Nanobody mutations at an interface with yeast TUM1

The target, sulfurtransferase TUM1 from Saccharomyces cerevisiae: MPLFDLISPKAFVKLVASEKVHRIVPVDATWYLPSWKLDNKVDFLTKPRIPNSIFFDIDAISDKKSPYPHMFPTKKVFDDAMSNLGVQKDDILVVYDRVGNFSSPRCAWTLGVMGHPKVYLLNNFNQYREFKYPLDSSKVAAFSPYPKSHYESSESFQDKEIVDYEEMFQLVKSGELAKKFNAFDARSLGRFEGTEPEPRSDIPSGHIPGTQPLPYGSLLDPETKTYPEAGEAIHATLEKALKDFHCTLDPSKPTICSCGTGVSGVIIKTALELAGVPNVRLYDGSWTEWVLKSGPEWIAENRD

The starting binder, a 120-residue nanobody: QVQLQESGGGLVQPGGSLRLSCAASGFTFSTYWMYWVRQAPEKGLEWVSTISQMGSETHYKDSVKGRFTVSRDNAKNTLYLQMNSLKPEDAAQYYCAAGREDYWQYAKYRGQGTQVTVSS

Predicted starting complex, target first:
């Protein structure tokens, strides 16, 4: 069973109208790249949002002991955050972001890995706004309209979902990543090849040896930033992306996705899982952790 | 002061061609992703094409694939759109836009546009 389900704006509005038992809680999980010079907290408080939304702060809801950004949160960090947002275990969570399937897949995935029973990913907020579905345009002073709850996550699927640095390094060093895995990098092709810069000036471009480029934009509609919802369209989109970027996908092998800091890698992980690819994990530390821990001899450029 | 100045629009018959240019100044052109977007009367902005900082990635709206070609000349700080086999539905005000990532909706800069009219 998937950790979360995709929901169209139309299906979401129908769900809101028909659901009479469980509280539906929209989750604004907007995260902006630092270079965009935008403020996601200010945007939540001051710009239109889906009515009754809470704000899930991906930067804050992360492992506080790690020096790397966006590392998967500890149980305590997660449970405290969900309690402060007033989330209850039987809430139906519907995750979105203001960019369009950029950071919201990471949030939906985090909720599912921590065992929240019912999670949807909205496909997507841009389309929700385009179709002129209801928005709350009020200015608010809090990141949740709900009173504090007592949230306690009861299980975690981290072992099945996450590759850490040590495992990734051993797979690369032994040559097994290239031989026994489908390994994909969601960053742009130029960053993968080493021909275009990383957003952080102190991080060189290039790729983890044994990975293949699968830029996340290739798995979304380039205009709307939506996932294909029909099964044949999902498969066709994946096949085209694999062909365009000269990638191979062996369905008998496990799959690892990575990106810059573990946010956009979930975009391609989600697309692969929608297409029925089994055993897909995320290298959570991704390119930033790899470069800073491994050093330059473990950086590949151009295609092998 | 940042400027994006589009040019090359005009009136063309169906099946004809136009080449749009966008001259950029006031920022480091080669560090920006560039976009072409368009707006027909009574319609919202519609994404047309994207090109990465050095041209390693190009992307097109399905309805223009094979007919339109985006390119850039970083030495001249100029973005181009070659439009071939023009159709009436391509008639619009065309804008160039610049951003630091592959998200045209979050473009930091946008020009004033150039009009493309397609009529027999």
């Amino acid at each position: 069973m998937p950790l979360f389900d995709l929901i169209s704006p139309k299906a979401f509005v129908k769900l809101v109208a028909s659901e009479k038992v469980h509280r539906i809680v929209p989750v604004d999980a907007t995260w902006y790249l630092p270079s965009w010079k935008l403020d996601n907290k200010v945007d939540f408080l001051t710009k239109p949002r889906i009515p009754n939304s809470i704000f899930f702060d991906i930067d804050a809801i992360s492992d506080k002991k790690s020096p790397y950004p966006h590392m998967f949160p500890t149980k305590k960090v997660f449970d405290d955050a969900m309690s402060n947002l007033g989330v209850q275990k039987d809430d139906i969570l519907v995750v979105y972001d203001r960019v369009g399937n950029f950071s919201s897949p990471r949030c939906a995935w985090t909720l599912g890995v921590m065992g929240h029973p019912k999670v949807y990913l909205l496909n997507n907020f841009n389309q929700y706004r385009e179709f002129k579905y209801p928005l709350d345009s009020s200015k608010v002073a809090a990141f949740s309209p709900y009173p504090k709850s007592h949230y306690e996550s009861s299980e975690s699927f981290q072992d099945k979902e996450i590759v850490d640095y040590e495992e990734m390094f051993q797979l690369v060093k032994s040559g097994e990543l290239a031989k026994k895995f489908n390994a994909f990098d969601a960053r742009s092709l130029g960053r993968f090849e080493g021909t275009e810069p990383e957003p952080r000036s102190d991080i060189p471009s290039g790729h983890i040896p044994g990975t293949q480029p699968l830029p996340y934009g290739s798995l979304l509609d380039p205009e709307t930033k939506t996932y294909p919802e029909a099964g044949e369209a999902i498969h066709a989109t994946l096949e085209k992306a694999l062909k365009d970027f000269h990638c191979t996908l062996d369905p008998s092998k496990p799959t690892i996705c990575s990106c810059g800091t573990g946010v956009s890698g979930v975009i391609i992980k989600t697309a692969l899982e929608l297409a029925g690819v089994p055993n897909v994990r995320l290298y959570d530390g991704s390119w930033t952790e790899w470069v800073l821990k491994s050093g330059p001899e473990w950086i590949a450029e151009n295609r092998d | 002061q940042v400027q994006l100045q589009e040019s090359g629009g005009g009136l063309v018959q169906p099946g004809g061609s136009l080449r749009l240019s966008c001259a950029a100044s006031g920022f480091t052109f080669s560090t920006y992703w560039m976009y072409w977007v368009r707006q027909a009367p009574e319609k919202g902005l519609e994404w047309v094409s994207t090109i990465s900082q050095m041209g390693s990635e190009t992307h097109y709206k399905d309805s223009v694939k094979g007919r339109f070609t985006v390119s850039r000349d970083n030495a001249k700080n100029t973005l181009y759109l070659q439009m071939n086999s023009l159709k009436p539905e391509d008639a619009a005000q065309y804008y160039c836009a610049a951003g630091r990532e592959d998200y045209w909706q979050y473009a930091k800069y946008r020009g004033q546009g150039t009009q493309v009219t397609v009529s027999s």

The site on TUM1 spans helices and loops. It offers nonpolar surfaces such as W36, V99, L189 and P222, alongside charged residues such as K37, E196, E223 and K225.

All structures here are modelled, so every effect on binding is a prediction rather than a measurement. Numbering runs sequentially along each chain, not by an antibody scheme. Every mutation is in the nanobody, and each trial is compared with the template, the best design so far.

Trial 1. Q: K108, in CDR3, has no steady contact with TUM1. What does K108Q do? A: Predicted affinity decreases, and the template stays. The variant cannot be placed reliably on the target, so contacts do not explain the loss.

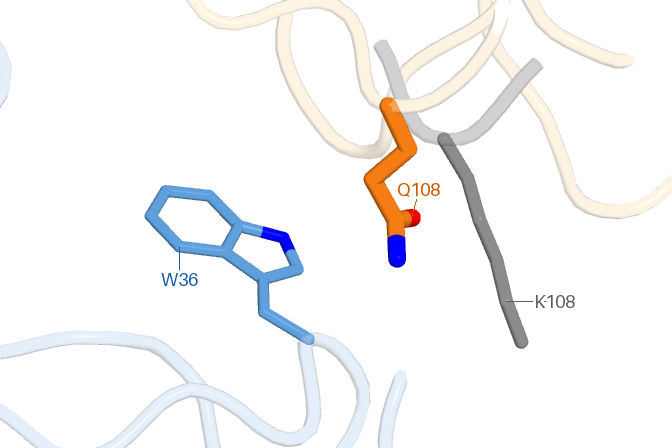
K108Q near target W36, with the old side chain gray, the new one orange and target residues blue. Throughout, dashed lines are the polar contacts of just the one model drawn; the text goes by what most predictions agree on, which may be fewer bonds.

Trial 2. Q: Y103, also in CDR3, lies against target W36, V99, F102, Y216 and K225. How does Y103M fare? A: It is expected to be a weaker binder and is dropped. No dependable pose emerges, but flexible methionine plausibly fills this largely aromatic pocket less well than a flat ring.

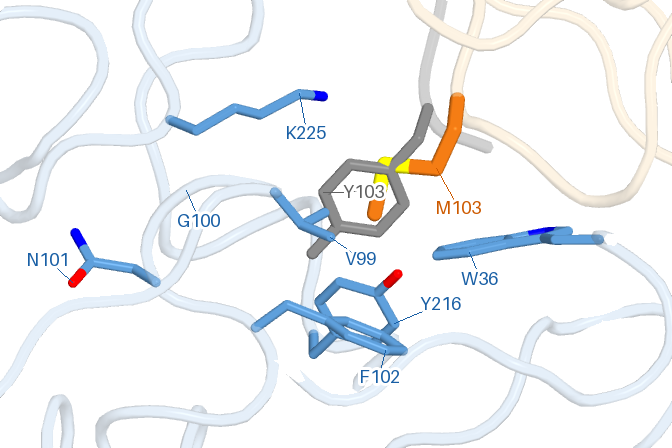
Y103M with target W36, V99, F102, Y216 and K225.

Trial 3. Q: What about Y103L, which offers the same pocket a branched side chain? A: This is predicted to diminish binding, so tyrosine stays. The pose is again uncertain. Together, the two replacements suggest that hydrophobicity alone is not enough here.

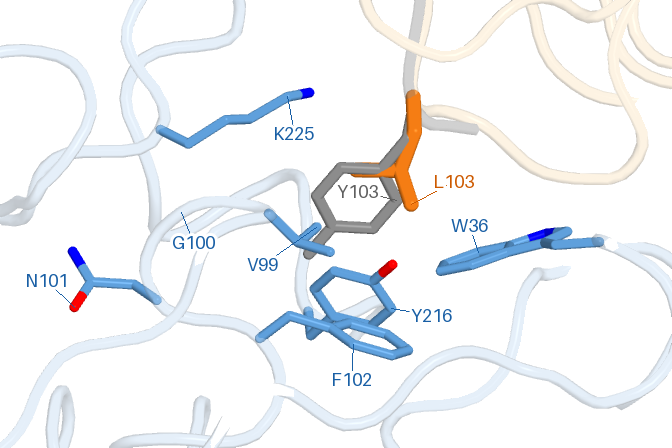
Y103L with target W36, V99, F102, Y216 and K225.

Trial 4. Q: K108E reverses the charge of the lysine that lacks a steady partner. What follows? A: Predicted affinity increases greatly, and this becomes the template. E108 only grazes target S35 and W36, while binder T31, E57 and H59 gain contacts with target P197, F245 and P222, respectively. Since neutral glutamine did not help, the negative charge may matter, perhaps through attraction to target K37. The direct contacts hardly explain so large a gain.

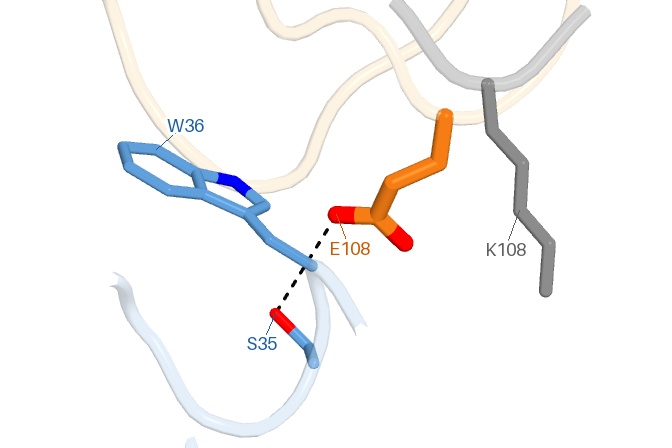
K108E beside target S35 and W36.

Trial 5. Q: In CDR2, Q53 rests against target E196 and H59 against target P222. What comes of Q53S with H59Y? A: The pair is predicted to stabilize the complex and joins the template. S53 adds a hydrogen bond to E196, as does binder W33, and Y59 covers target G217 as well as P222. A short hydroxyl probably suits the carboxylate and a larger ring the glycine and proline surface, though their contributions cannot be separated.

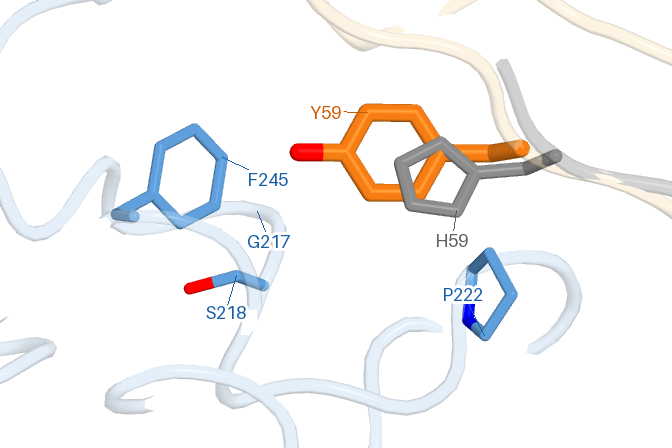
H59Y with target G217, S218, P222 and F245.

Trial 6. Q: Binder T31 touches target P197, S53 bonds to target E196, and Y106 meets target Y32, W36, L38, V99 and the R98 backbone. What do T31V, S53N and Y106V do together? A: They are expected to reduce affinity and are not kept. V31 and N53 retain their partners, but V106 loses Y32 and the hydrogen bond to R98. Losing that ring is a plausible cause, though it is not tested alone.

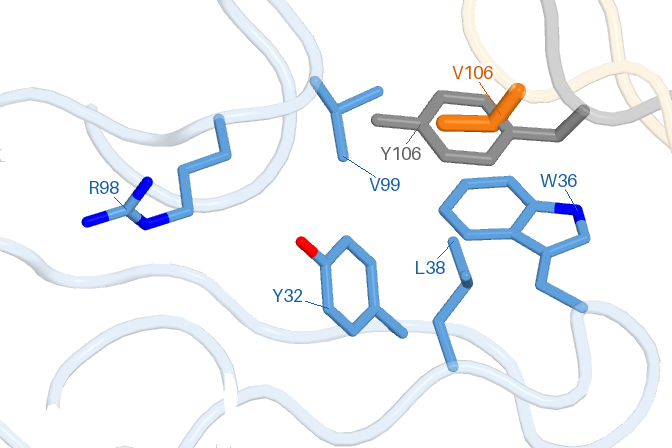
Y106V with target Y32, W36, L38, R98 and V99.

Trial 7. Q: S53R and Y106W alter the same partners of target E196 and the Y32 patch, while R100M replaces a CDR3 residue without a steady contact. What is the result? A: Predicted affinity decreases sharply, leaving the template unchanged. Larger side chains at 53 and 106 might crowd the interface, but without a trustworthy pose this is conjecture.

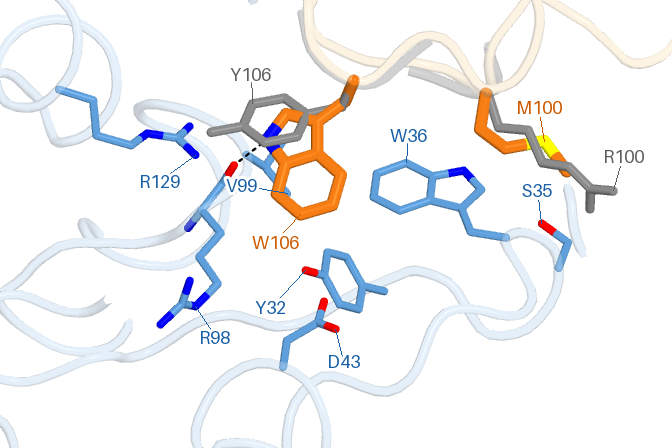
Y106W and R100M, with the old binder laid onto the new pose, near target Y32, W36, R98 and V99.

Trial 8. Q: Binder R100 has no settled partner, D102 forms a salt bridge and a backbone hydrogen bond with target K225, and Y103 occupies its pocket. How does combining R100Y, D102F and Y103M turn out? A: It is predicted to destabilize the complex and is set aside. Y100 reaches target L33, W36, P199 and R191. The binder's new F102 touches target Y216 and G217 but forfeits the salt bridge, and M103 lacks tyrosine's hydrogen bond to the target G100 backbone. These losses may outweigh the added packing, consistent with Y103M alone.

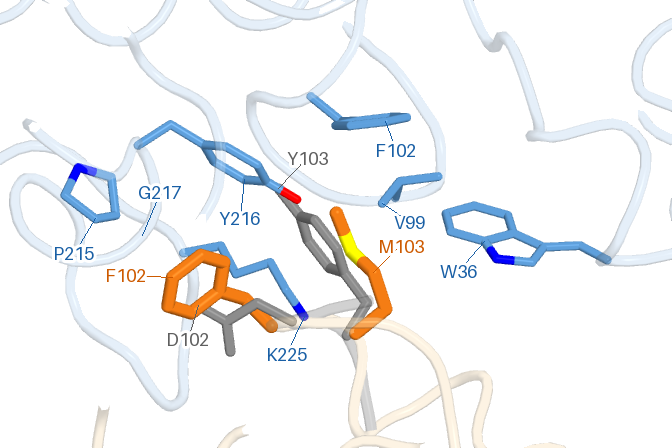
Y103M and D102F with target W36, V99, F102, Y216, G217 and K225.

Trial 9. Q: Binder S52 makes no consistent contact, and Y59 covers target G217 and P222. What happens with S52N and Y59H? A: The variant is expected to be a much weaker binder and is discarded. N52 just brushes target L189, H59 loses G217, and binder W33 loses its bond to target E196. The smaller ring, a disturbed CDR2 loop or both could be responsible.

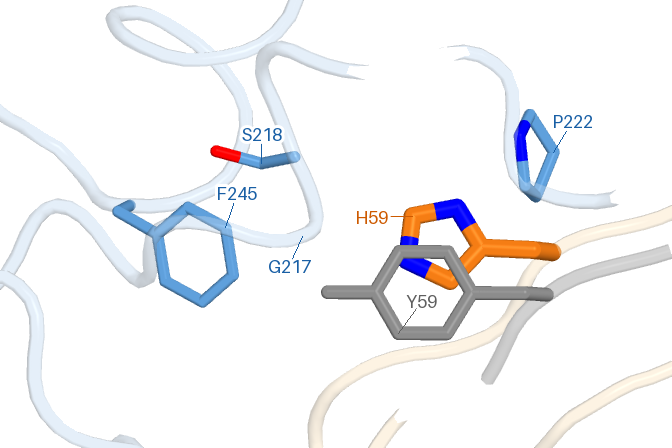
Y59H with target G217, S218, P222 and F245.

Trial 10. Q: E57, in CDR2, sits against target S188, P215 and F245 and hydrogen-bonds to the L189 backbone. What does E57K do? A: It is predicted to diminish binding greatly, so glutamate stays. The bound arrangement is uncertain, but lysine could not accept a hydrogen bond from a backbone amide, which is probably glutamate's role.

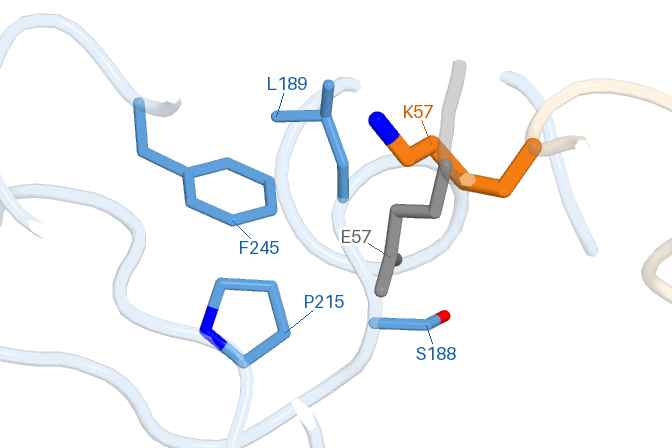
E57K with target S188, L189, P215 and F245.

Trial 11. Q: Binder M54 touches target T195, R100 lacks a steady partner, and Y106 lies on the target Y32 patch, bonded to the R98 backbone. What do M54S, R100F and Y106F bring? A: They are expected to enhance affinity, and all enter the template. S54 hydrogen-bonds to target E196 through both side chain and backbone. F100 rests on target S35, its backbone bonding to target W36, while F106 keeps the ring contacts without the R98 bond. Binder S52 also bonds to E196, and E108 forms a salt bridge with target K37. The richer network around E196 may contribute, but no single mutation can take the credit.

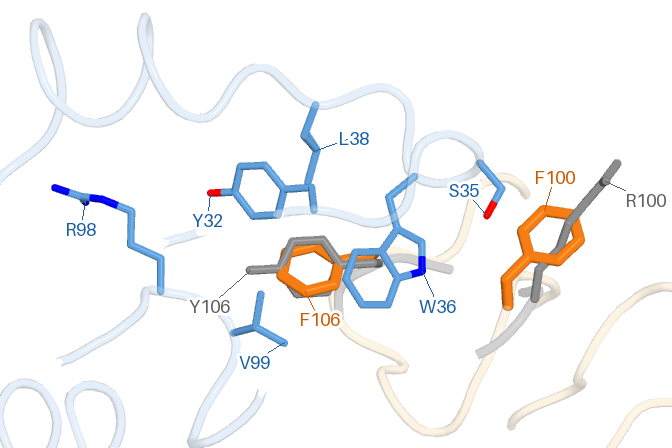
Y106F and R100F with target Y32, S35, W36, L38, R98 and V99.

Trial 12. Q: S56, in CDR2, touches target L189 and hydrogen-bonds to the G190 backbone. How does S56L compare? A: Predicted affinity is essentially unchanged, and the template keeps serine. Leucine still meets L189, but the G190 bond goes, as do those from binder S52 and S54 to target E196. New contacts, including a bond from binder W33 to E196, may compensate.

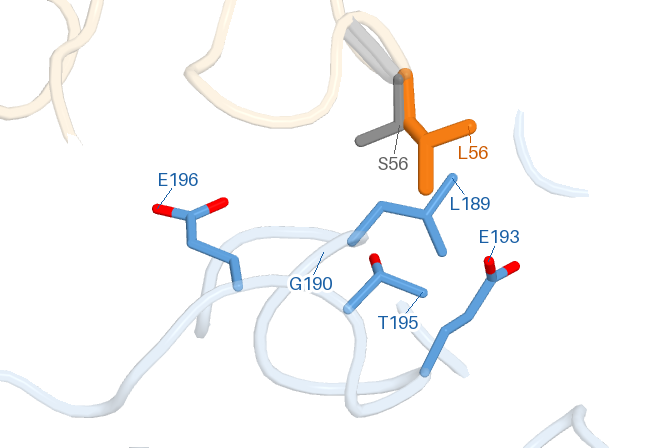
S56L with target L189, G190, E193, T195 and E196.

Trial 13. Q: W33, in CDR1, leans on target S188. What is the effect of W33S? A: A large decrease in affinity is predicted, and tryptophan stays. The variant has no reliable placement. The modest contact does not explain this, though the bulky ring may support neighboring binder loops.

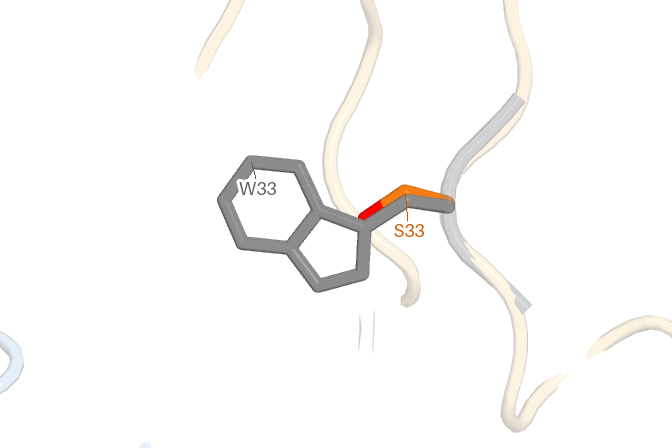
W33S, with the old binder laid onto the new pose and no target residue close enough to draw.

Trial 14. Q: W33H changes the ring beside target S188, and Y103I changes the occupant of the pocket lined by target W36 and Y216. What do they do together? A: They are predicted to destabilize the complex severely, and neither is kept. No clear pose is available, but the result fits earlier hints that both positions favor large aromatics.

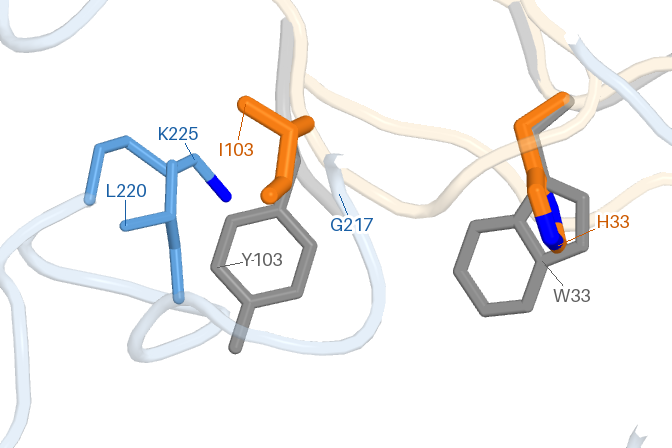
Y103I and W33H, with the old binder laid onto the new pose, near target G217, L220 and K225.

Trial 15. Q: Binder W33 and E57 both touch target S188, and E57 also meets target L189, P215 and F245. What about W33T with E57V? A: This is expected to be a weaker binder, so the template stands. T33 has no steady contact, and V57 keeps only F245, losing the L189 backbone bond. Binder S52 and S53 also release target E196, suggesting that CDR2 shifts.

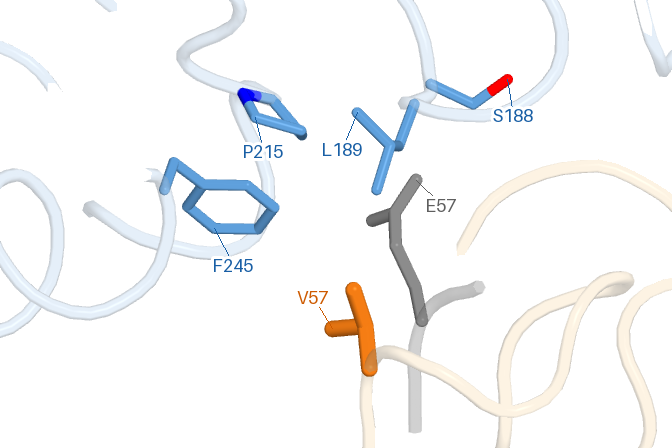
E57V with target S188, L189, P215 and F245.

The best design comes from trial 11 and carries Q53S, M54S, H59Y, R100F, Y106F and K108E. Its interface is modelled with confidence, and it is expected to be a far stronger binder than the start.

Its sequence: QVQLQESGGGLVQPGGSLRLSCAASGFTFSTYWMYWVRQAPEKGLEWVSTISSSGSETYYKDSVKGRFTVSRDNAKNTLYLQMNSLKPEDAAQYYCAAGFEDYWQFAEYRGQGTQVTVSS

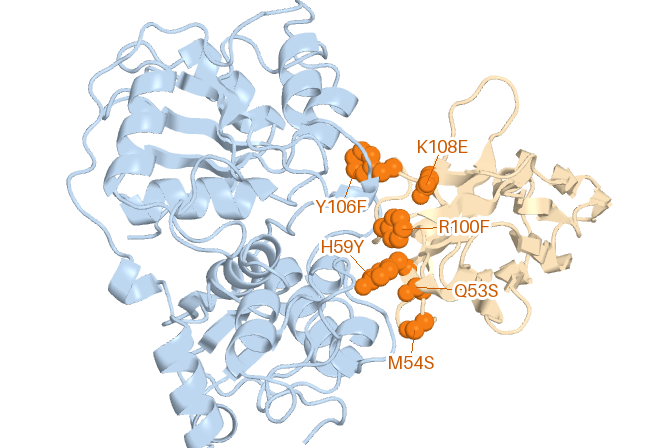
The final complex, with TUM1 pale blue, the nanobody pale orange and side chains that differ from the start as orange spheres.

What does TUM1 want from a binder? In CDR3, the predictions favor aromatics around target W36: tyrosine at 103 and, on evidence from combined mutations, phenylalanine at 100 and phenylalanine or tyrosine at 106. Acidic binder residues E101, D102 and E108 pair with target R191, K225 and K37, respectively, with the clearest evidence for E108. In CDR1 and CDR2, the predictions favor W33, serines at 52 to 54 around target E196, E57 at the target L189 backbone, and Y59 over target G217 and P222. Position 56 tolerates leucine.

They disfavor smaller residues at 33, aliphatic replacements at 103 and lysine at 57. Less certainly, because other mutations came with them, they also argue against arginine at 53, valine or tryptophan at 106, and losing the acid at 102.